The target is the bacterial 3-hydroxyacyl-[acyl-carrier-protein] dehydratase FabZ.

Target sequence: MPDLDVNDVMRIIPHRFPMLMLDRVTEIRAFERAVGIKNVTINEPFFGGHFPGDPIMPGVLTIEAMAQTAAVLVIASMGAGLEGSPVYFMSVDRARFRRPIRPGHRLRLEVRLLRSRLGVYRFEGRASVDGALATEAQFGAKLVAD

Starting minibinder: GDVKVEVRELELKDGGRLRVRIEREVIGEDGDEVEFRFLVRREDDDDDDDDDNRMSITLVLPKMPEEVIQRELQHVLDYVQDAFN

The predicted pose of the binder on its target:
Amino acid sequence: MPDLDVNDVMRIIPHRFPMLMLDRVTEIRAFERAVGIKNVTINEPFFGGHFPGDPIMPGVLTIEAMAQTAAVLVIASMGAGLEGSPVYFMSVDRARFRRPIRPGHRLRLEVRLLRSRLGVYRFEGRASVDGALATEAQFGAKLVAD
Amino acid sequence: GDVKVEVRELELKDGGRLRVRIEREVIGEDGDEVEFRFLVRREDDDDDDDDDNRMSITLVLPKMPEEVIQRELQHVLDYVQDAFN
Repeated sequence: MPDLDVNDVMRIIPHRFPMLMLDRVTEIRAFERAVGIKNVTINEPFFGGHFPGDPIMPGVLTIEAMAQTAAVLVIASMGAGLEGSPVYFMSVDRARFRRPIRPGHRLRLEVRLLRSRLGVYRFEGRASVDGALATEAQFGAKLVAD
Repeated sequence: GDVKVEVRELELKDGGRLRVRIEREVIGEDGDEVEFRFLVRREDDDDDDDDDNRMSITLVLPKMPEEVIQRELQHVLDYVQDAFN
């Protein structure tokens, strides 16, 4: 499947500034896996007070970025009829934060579909910087279709 | 290790409220990690098993100063509140 730029992402999922985390989605294999790309910059709103003198991206927002990548994977795999559909984040299991994520980092957000049933999806996600694992989790989401 | 529990209530913009149970446990071979479990549900849900009114988040963080941990927890609470608004 072709790589997706931010305009493609905004067509596929409903997220917008300041909650849209993805700049690109690449390496897409329908119903299998995808890679989201996020460039982390100093002027992002979540660096306010986190932490004085030591900006670190909050771990839960890295997980949100992986969830958005997973939503793009599922909706792009299903086709144009479901673009813009809401995806609700239901659970996060065993999220581990192994390395801090900082301004200047380019996040590679790998997600892999583990299973799906009746619009409920479960994923494995791994976020890395320069090939080093920073965050990993499993998480569940629900696609709401009319 | 010992599981420590706290409960927070978050107000939603429609006047509803969330109850968030936060469980904390020191884990790992050397006691060098802390597991946090956030169990979220809308308040006044009288034993309904409505999955749409619930969320769970489990995080494993390295040991760090309590002030730093509390800021990370606050980001989770803000995220959860936004997700239900």

Every structure here, and every gain, loss or tie, is computed rather than measured.

## Y79W

In the binder's helix, Tyr79 packs against the target's Val60, Glu64 and Phe89 and hydrogen-bonds to Glu64. Say we engineer in Y79W: gain, loss, or no real change in predicted binding?

A gain. Trp79 keeps Val60 and the bond to Glu64 and trades Phe89 for Val92, while binder Asp51 picks up target Met90. The larger ring probably fills this mostly nonpolar patch better while still offering a hydrogen-bond donor. This design becomes the baseline, the best so far, on which further swaps are made.

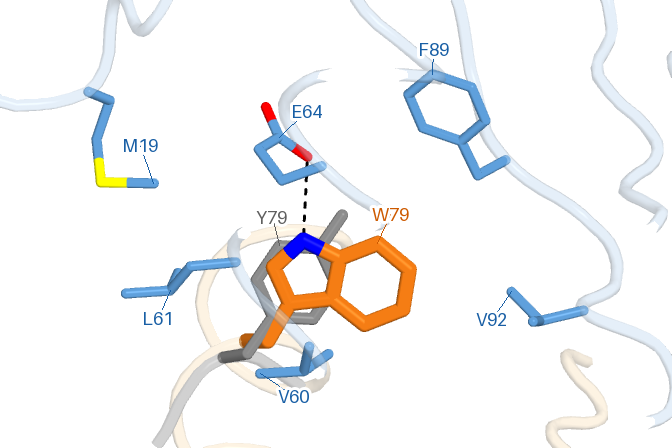
Y79W near Val60, Glu64, Phe89 and Val92, with the old side chain gray, the new one orange and target residues blue. Only one of the repeated predictions is pictured each time, with dashes for its possible hydrogen bonds; the text goes by what most predictions agree on, which may be fewer bonds.

## V76E

Binder Val76, on the same helix, rests against the target's Val60. True or false: V76E and the baseline are predicted to bind about equally?

False; the variant does far worse and has no reliable modelled pose. A carboxylate pressed against a nonpolar side chain would likely lose water without gaining a partner. Val76 stays.

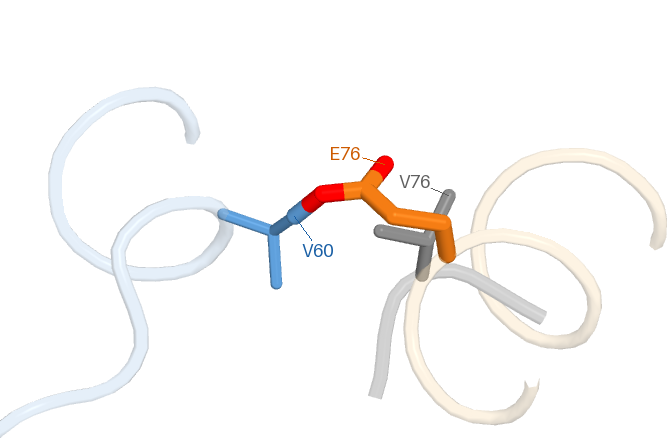
V76E beside target Val60.

## D52L+V76T

The binder's loop residue Asp52 forms a salt bridge with target Lys142, and Val76 leans on target Val60. What is your verdict on D52L+V76T: a help, a hindrance, or neither for predicted binding?

A help. Leu52 packs against target Tyr88, while Thr76 only grazes Val60. Nonpolar packing may be worth more than an exposed salt bridge, and threonine, unlike glutamate, is small and uncharged. Neither swap can claim the credit alone, and both join the baseline.

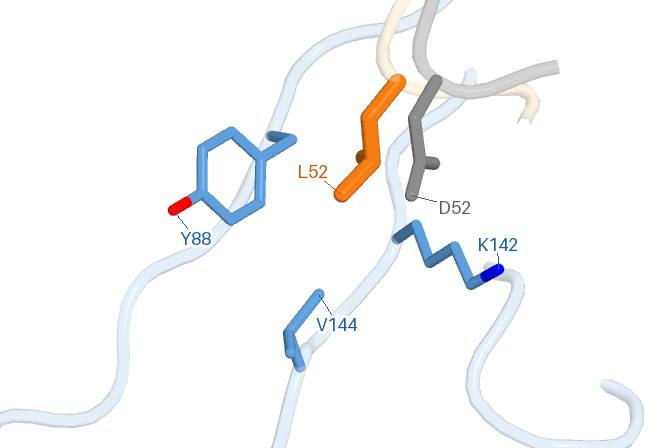
D52L with target Tyr88, Lys142 and Val144.

## S56N+T58Y

Binder Ser56 and Thr58 pair backbone to backbone with a target strand, Ser56 with Met90 and Val92, Thr58 with Val92, Arg94 and Ala95. Thr58 also packs on Asp93 and Arg94. Would you class S56N+T58Y as affinity-enhancing, affinity-reducing or neutral in the model?

Affinity-reducing, by a large margin. Asn56 loses the bond to Met90, and both Tyr58 and binder Val60 lose their packing on Arg94. Bulkier side chains may strain the strand pairing, though we cannot tell which swap is responsible. Both are dropped.

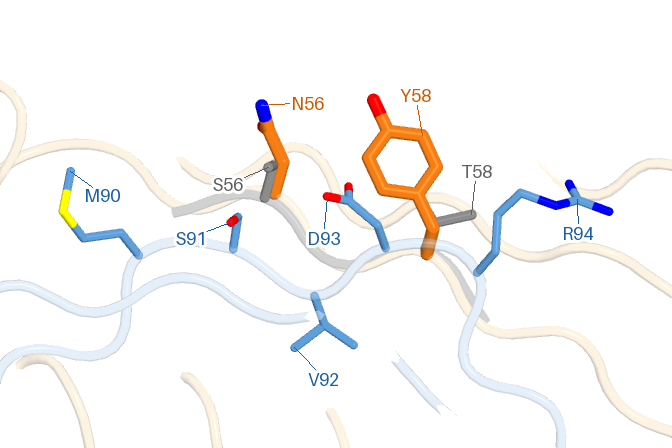
S56N+T58Y along the target stretch from Met90 to Arg94.

## V68Y

Val68, in the binder's helix, touches target Phe51. Suppose we introduce V68Y: does predicted binding rise, fall or hold steady?

It rises. Tyr68 keeps Phe51, reaches Ile56 and hydrogen-bonds to Asp54, all in a target loop. Tyrosine plausibly suits this mixed surface, with a ring for the nonpolar residues and a hydroxyl for the acid. The swap enters the baseline.

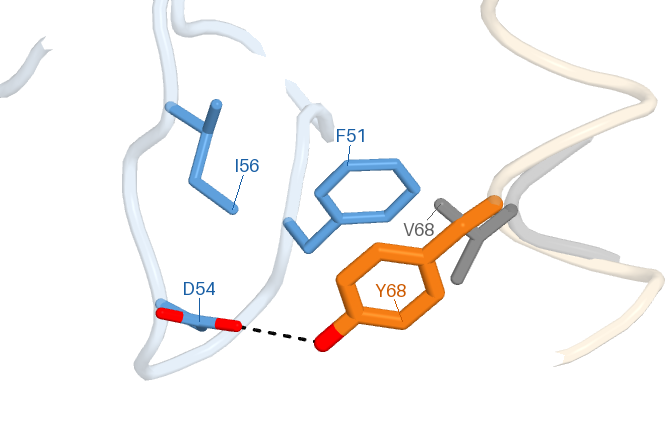
V68Y with target Phe51, Asp54 and Ile56.

## L59K+Y68Q

Binder Leu59 lies against target Phe97, and Tyr68 holds the loop contacts we just saw. The claim is that L59K+Y68Q matches the baseline in predicted binding. Is it true?

No; the variant is far worse, and the model cannot place it with confidence. A charge beside Phe97 and the loss of the ring against Phe51 could each be costly, and this design does not separate them. Neither is kept.

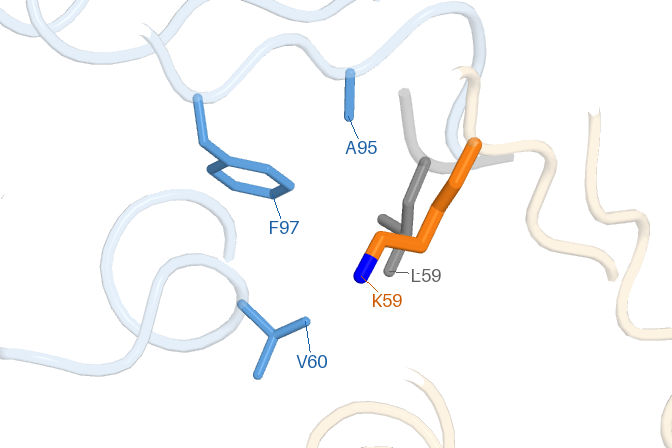
L59K near target Val60, Ala95 and Phe97.

## W79H

Binder Trp79 now covers target Val60, Glu64, Phe89 and Val92, with a hydrogen bond to Glu64. Does W79H help predicted binding, hinder it, or neither?

It hinders. His79 still bonds to Glu64 and touches Val60 but lets go of Phe89 and Val92, and binder Tyr68 slips off target Ile56. Tyrosine, histidine and tryptophan all make the Glu64 bond, so tryptophan's advantage probably lies in its broad nonpolar surface. Trp79 stays.

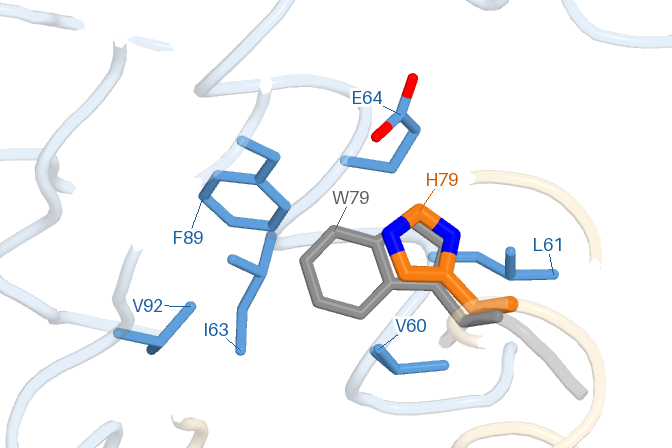
W79H among target Val60, Glu64, Phe89 and Val92.

## L61F

Leu61, on the binder's pairing strand, packs against target Phe97. How would you classify the predicted effect of L61F on affinity: enhancing, reducing or neutral?

Enhancing. Phe61 has the same partner, and binder Val60 gains a backbone hydrogen bond to Phe97, although binder Glu72 loses one to the backbone of target Val60. Ring-against-ring packing may settle this end of the strand and extend the pairing. Phe61 is carried forward.

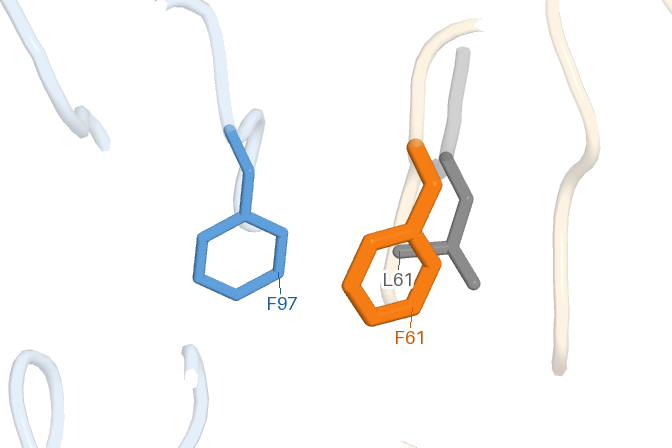
L61F beside target Phe97.

## D82A

Asp82, in the binder's helix, has no lasting contact with the target. Say we make D82A: should we expect a gain, a loss, or no real change in binding?

No real change is predicted. Ala82 finds no partner either, so the charge here seems to matter little. The baseline stands.

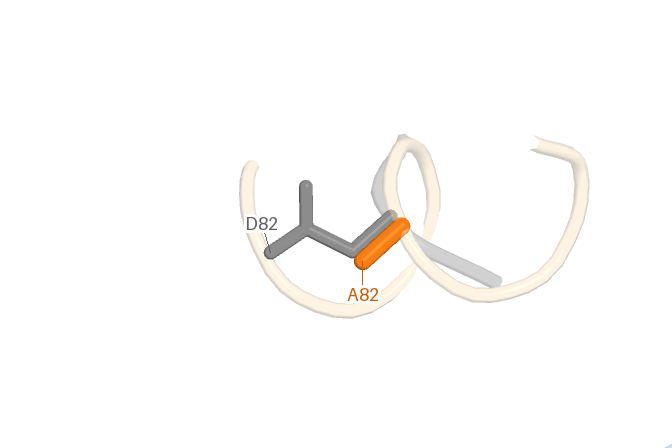
D82A, with no target residue close enough to draw.

## R41E+H75A

Binder Arg41 sits on a strand with no steady hold on the target, while His75, in the helix, packs against target His50 and Pro58. True or false: R41E+H75A and the baseline bind about equally in the model?

True. Glu41 is likewise out of contact, and Ala75 keeps Pro58 but loses His50. That contact may be dispensable, unless the swaps offset each other. Neither is adopted.

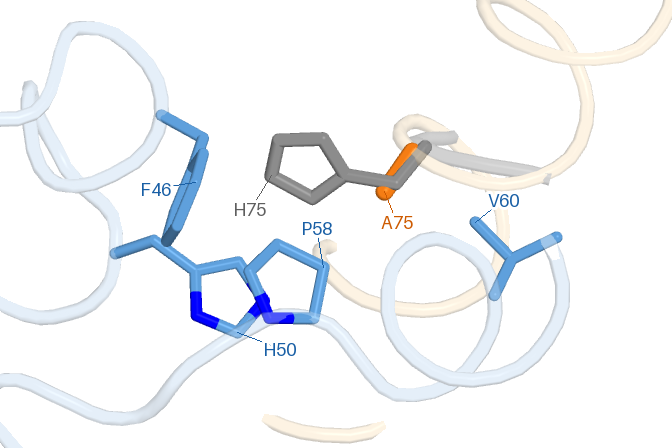
H75A near target Phe46, His50, Pro58 and Val60.

## D45S

Asp45 lies in an acidic binder loop and makes no regular target contact. Your verdict on D45S for predicted binding: help, hindrance or neither?

Neither, really. Ser45 stays clear of the target, which probably explains the tie. Binder Arg71 gains a hydrogen bond to the backbone of target Gly49, without evident benefit. Asp45 remains.

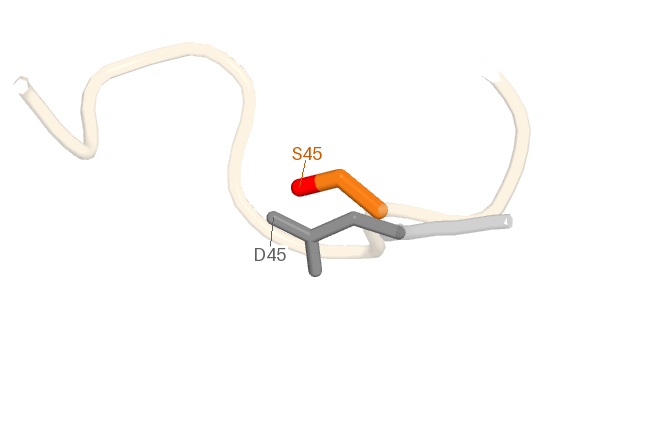
D45S, with no target residue near enough to show.

## H75A

Return to binder His75 and its packing on target His50 and Pro58. Taken alone, is H75A predicted to be affinity-enhancing, affinity-reducing or neutral?

Neutral. Ala75 again touches only Pro58. The histidine ring therefore appears to add little, and R41E was probably not masking an effect earlier. The baseline keeps His75.

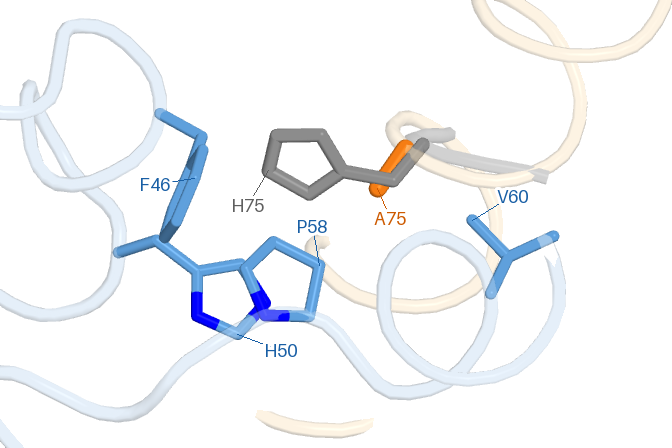
H75A on its own, with target His50 and Pro58.

## R17Y

Arg17, on the binder's second strand, does not steadily touch the target. If we put in R17Y, does modelled binding gain, lose or stay level?

It stays level. Tyr17 makes no contact either, and a ring presumably helps only where it has a surface to meet. The swap is set aside.

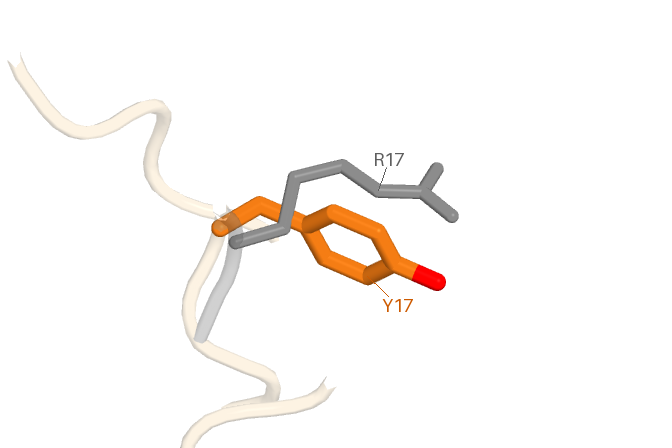
R17Y, with no target residue within drawing range.

## D82A+A83Y

Neither Asp82 nor Ala83, near the end of the binder's helix, holds on to the target. Claim: D82A+A83Y is predicted to bind about as well as the baseline. True or false?

True. Ala82 remains idle, but Tyr83 packs on target Tyr88 and Phe89 and hydrogen-bonds to the Phe89 backbone. Meanwhile binder Trp79 loses target Val92, so the gain and loss may cancel. The baseline is unchanged.

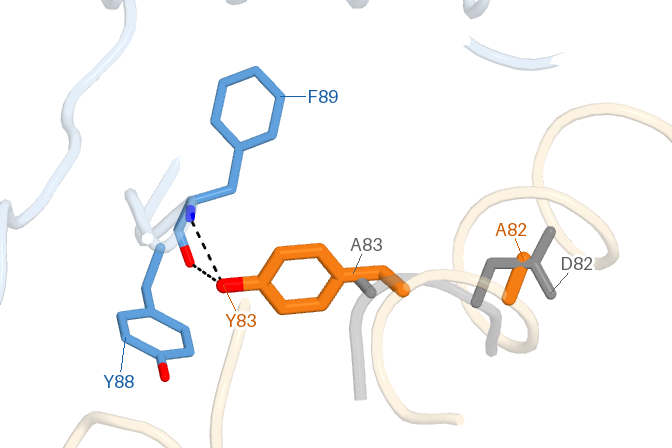
D82A+A83Y with target Tyr88 and Phe89.

## D51E

The binder's loop residue Asp51 rests on target Met90. Would you call D51E a help, a hindrance, or neither for predicted binding?

Neither. Glu51 offers the same charge with a little more reach and still touches only Met90, so the target likely sees little difference. Asp51 stays.

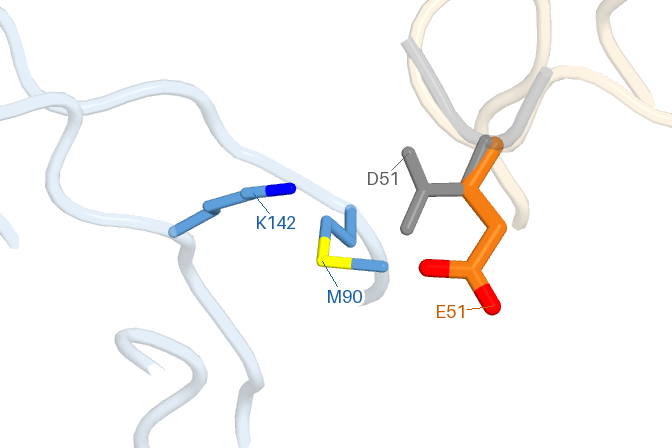
D51E near target Met90 and Lys142.

## L59W

Back on the pairing strand, binder Leu59 packs against target Phe97. Where does L59W belong by predicted affinity: enhancing, reducing or neutral?

Neutral. Trp59 spreads across target Val60, Ile63, Val92, Ala95 and Phe97, but binder Trp79 loses packing on Glu64 and Val92. The tryptophans may be competing for the same space, so that more contacts at one position bring no net gain. Leu59 is retained.

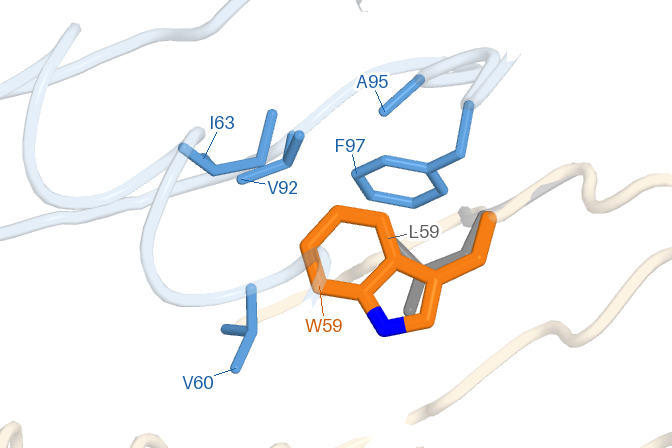
L59W among target Val60, Ile63, Val92, Ala95 and Phe97.

## V60I

The binder's own Val60 makes backbone hydrogen bonds to target Ala95 and Phe97 and packs on Arg96. Say we try V60I: gain, loss, or no real change in predicted binding?

No real change. Ile60 preserves all of this and adds packing on target Arg94, while binder Glu35 loses its salt bridge to that arginine. Both branched side chains suit a strand, and the exchange looks about even. Val60 stays.

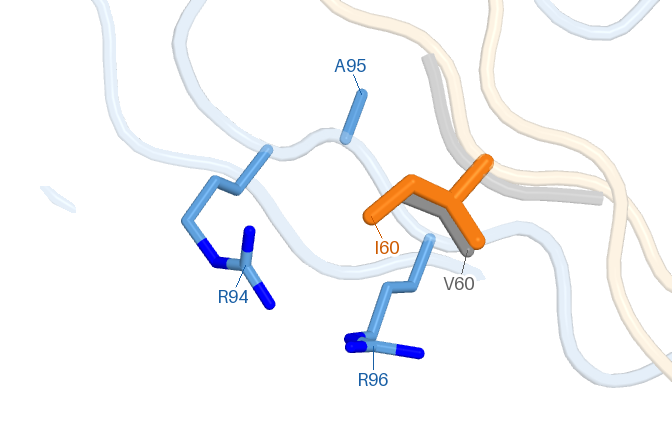
V60I beside target Arg94, Ala95 and Arg96.

## L59Y

Consider again binder Leu59, set against target Phe97. Is it true that L59Y and the baseline are predicted to bind about equally?

False; the variant is worse. Tyr59 touches target Val60, Ala95 and Phe97, and binder Trp79 loses Val92. Tryptophan at 59 cost that contact too but packed more widely. Tyrosine may compensate less while bringing a hydroxyl into nonpolar surroundings. Leu59 stays.

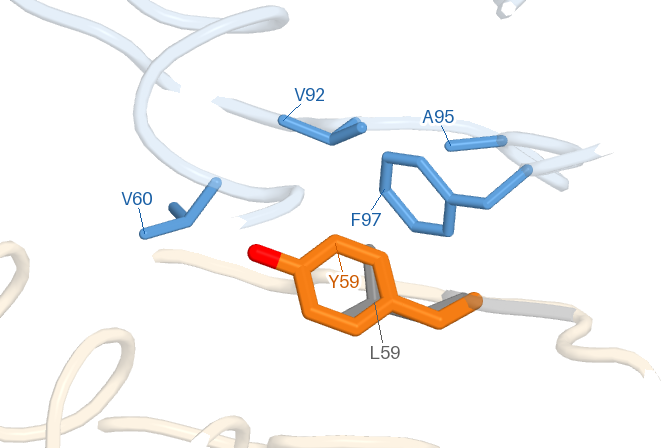
L59Y with target Val60, Val92, Ala95 and Phe97.

## M55R

Met55, on the binder's pairing strand, packs against target Phe89. What do you make of M55R for predicted binding: help, hindrance or neither?

Neither, really. Arg55 packs on Phe89 and Met90 and hydrogen-bonds to the Phe89 backbone, and binder Leu52, Ile57 and Arg71 also pick up contacts. These additions do not explain the tie. Met55 is kept.

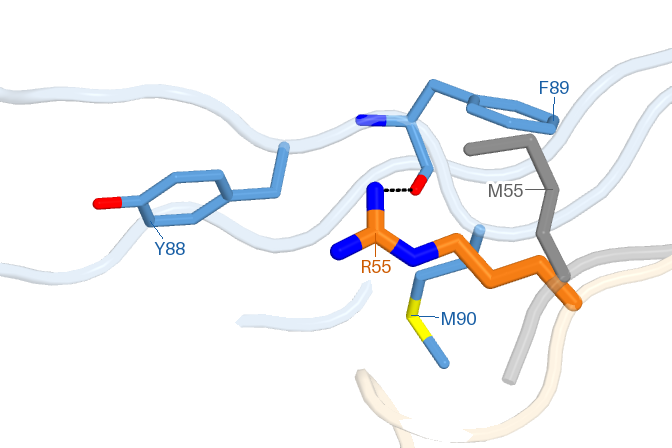
M55R near target Tyr88, Phe89 and Met90.

## What FabZ asks of a binder

The best design carries D52L+L61F+V68Y+V76T+Y79W. It is predicted to bind far better than the start, with a confidently modelled interface.

Final sequence: GDVKVEVRELELKDGGRLRVRIEREVIGEDGDEVEFRFLVRREDDDDDDDDLNRMSITLVFPKMPEEYIQRELQHTLDWVQDAFN

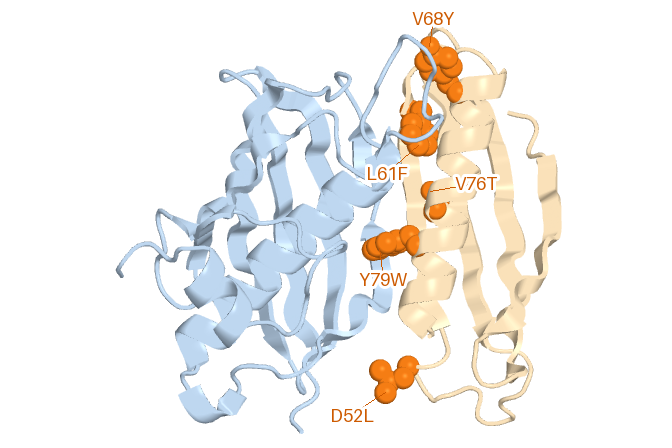
The final complex, with the target pale blue, the binder pale orange and side chains that differ from the start as orange spheres.

The predictions favor a binder strand, residues 55 to 61, that pairs with the target's backbone from Met90 to Phe97. They prefer small Ser56 and Thr58, a nonpolar residue at 59, where leucine suffices, and phenylalanine at 61 against target Phe97. Alongside, binder Glu33 and Glu35 form salt bridges with target Arg96 and Arg94, though neither was swapped.

On the helix, they favor aromatics that also hydrogen-bond: Tyr68 for the target's Phe51, Asp54 and Ile56, and Trp79 for its Val60, Glu64 and Val92. Leu52 against target Tyr88 and a small, uncharged Thr76 are favored as a pair. Swaps at binder positions 17, 41, 45, 51, 55, 60, 75, 82 and 83 make little predicted difference.

The predictions argue against glutamate at 76, tyrosine at 59, a smaller ring at 79, enlarging 56 and 58 together, and combining lysine at 59 with glutamine at 68. Added contacts tend to bring no predicted gain when they come at the expense of Trp79's packing.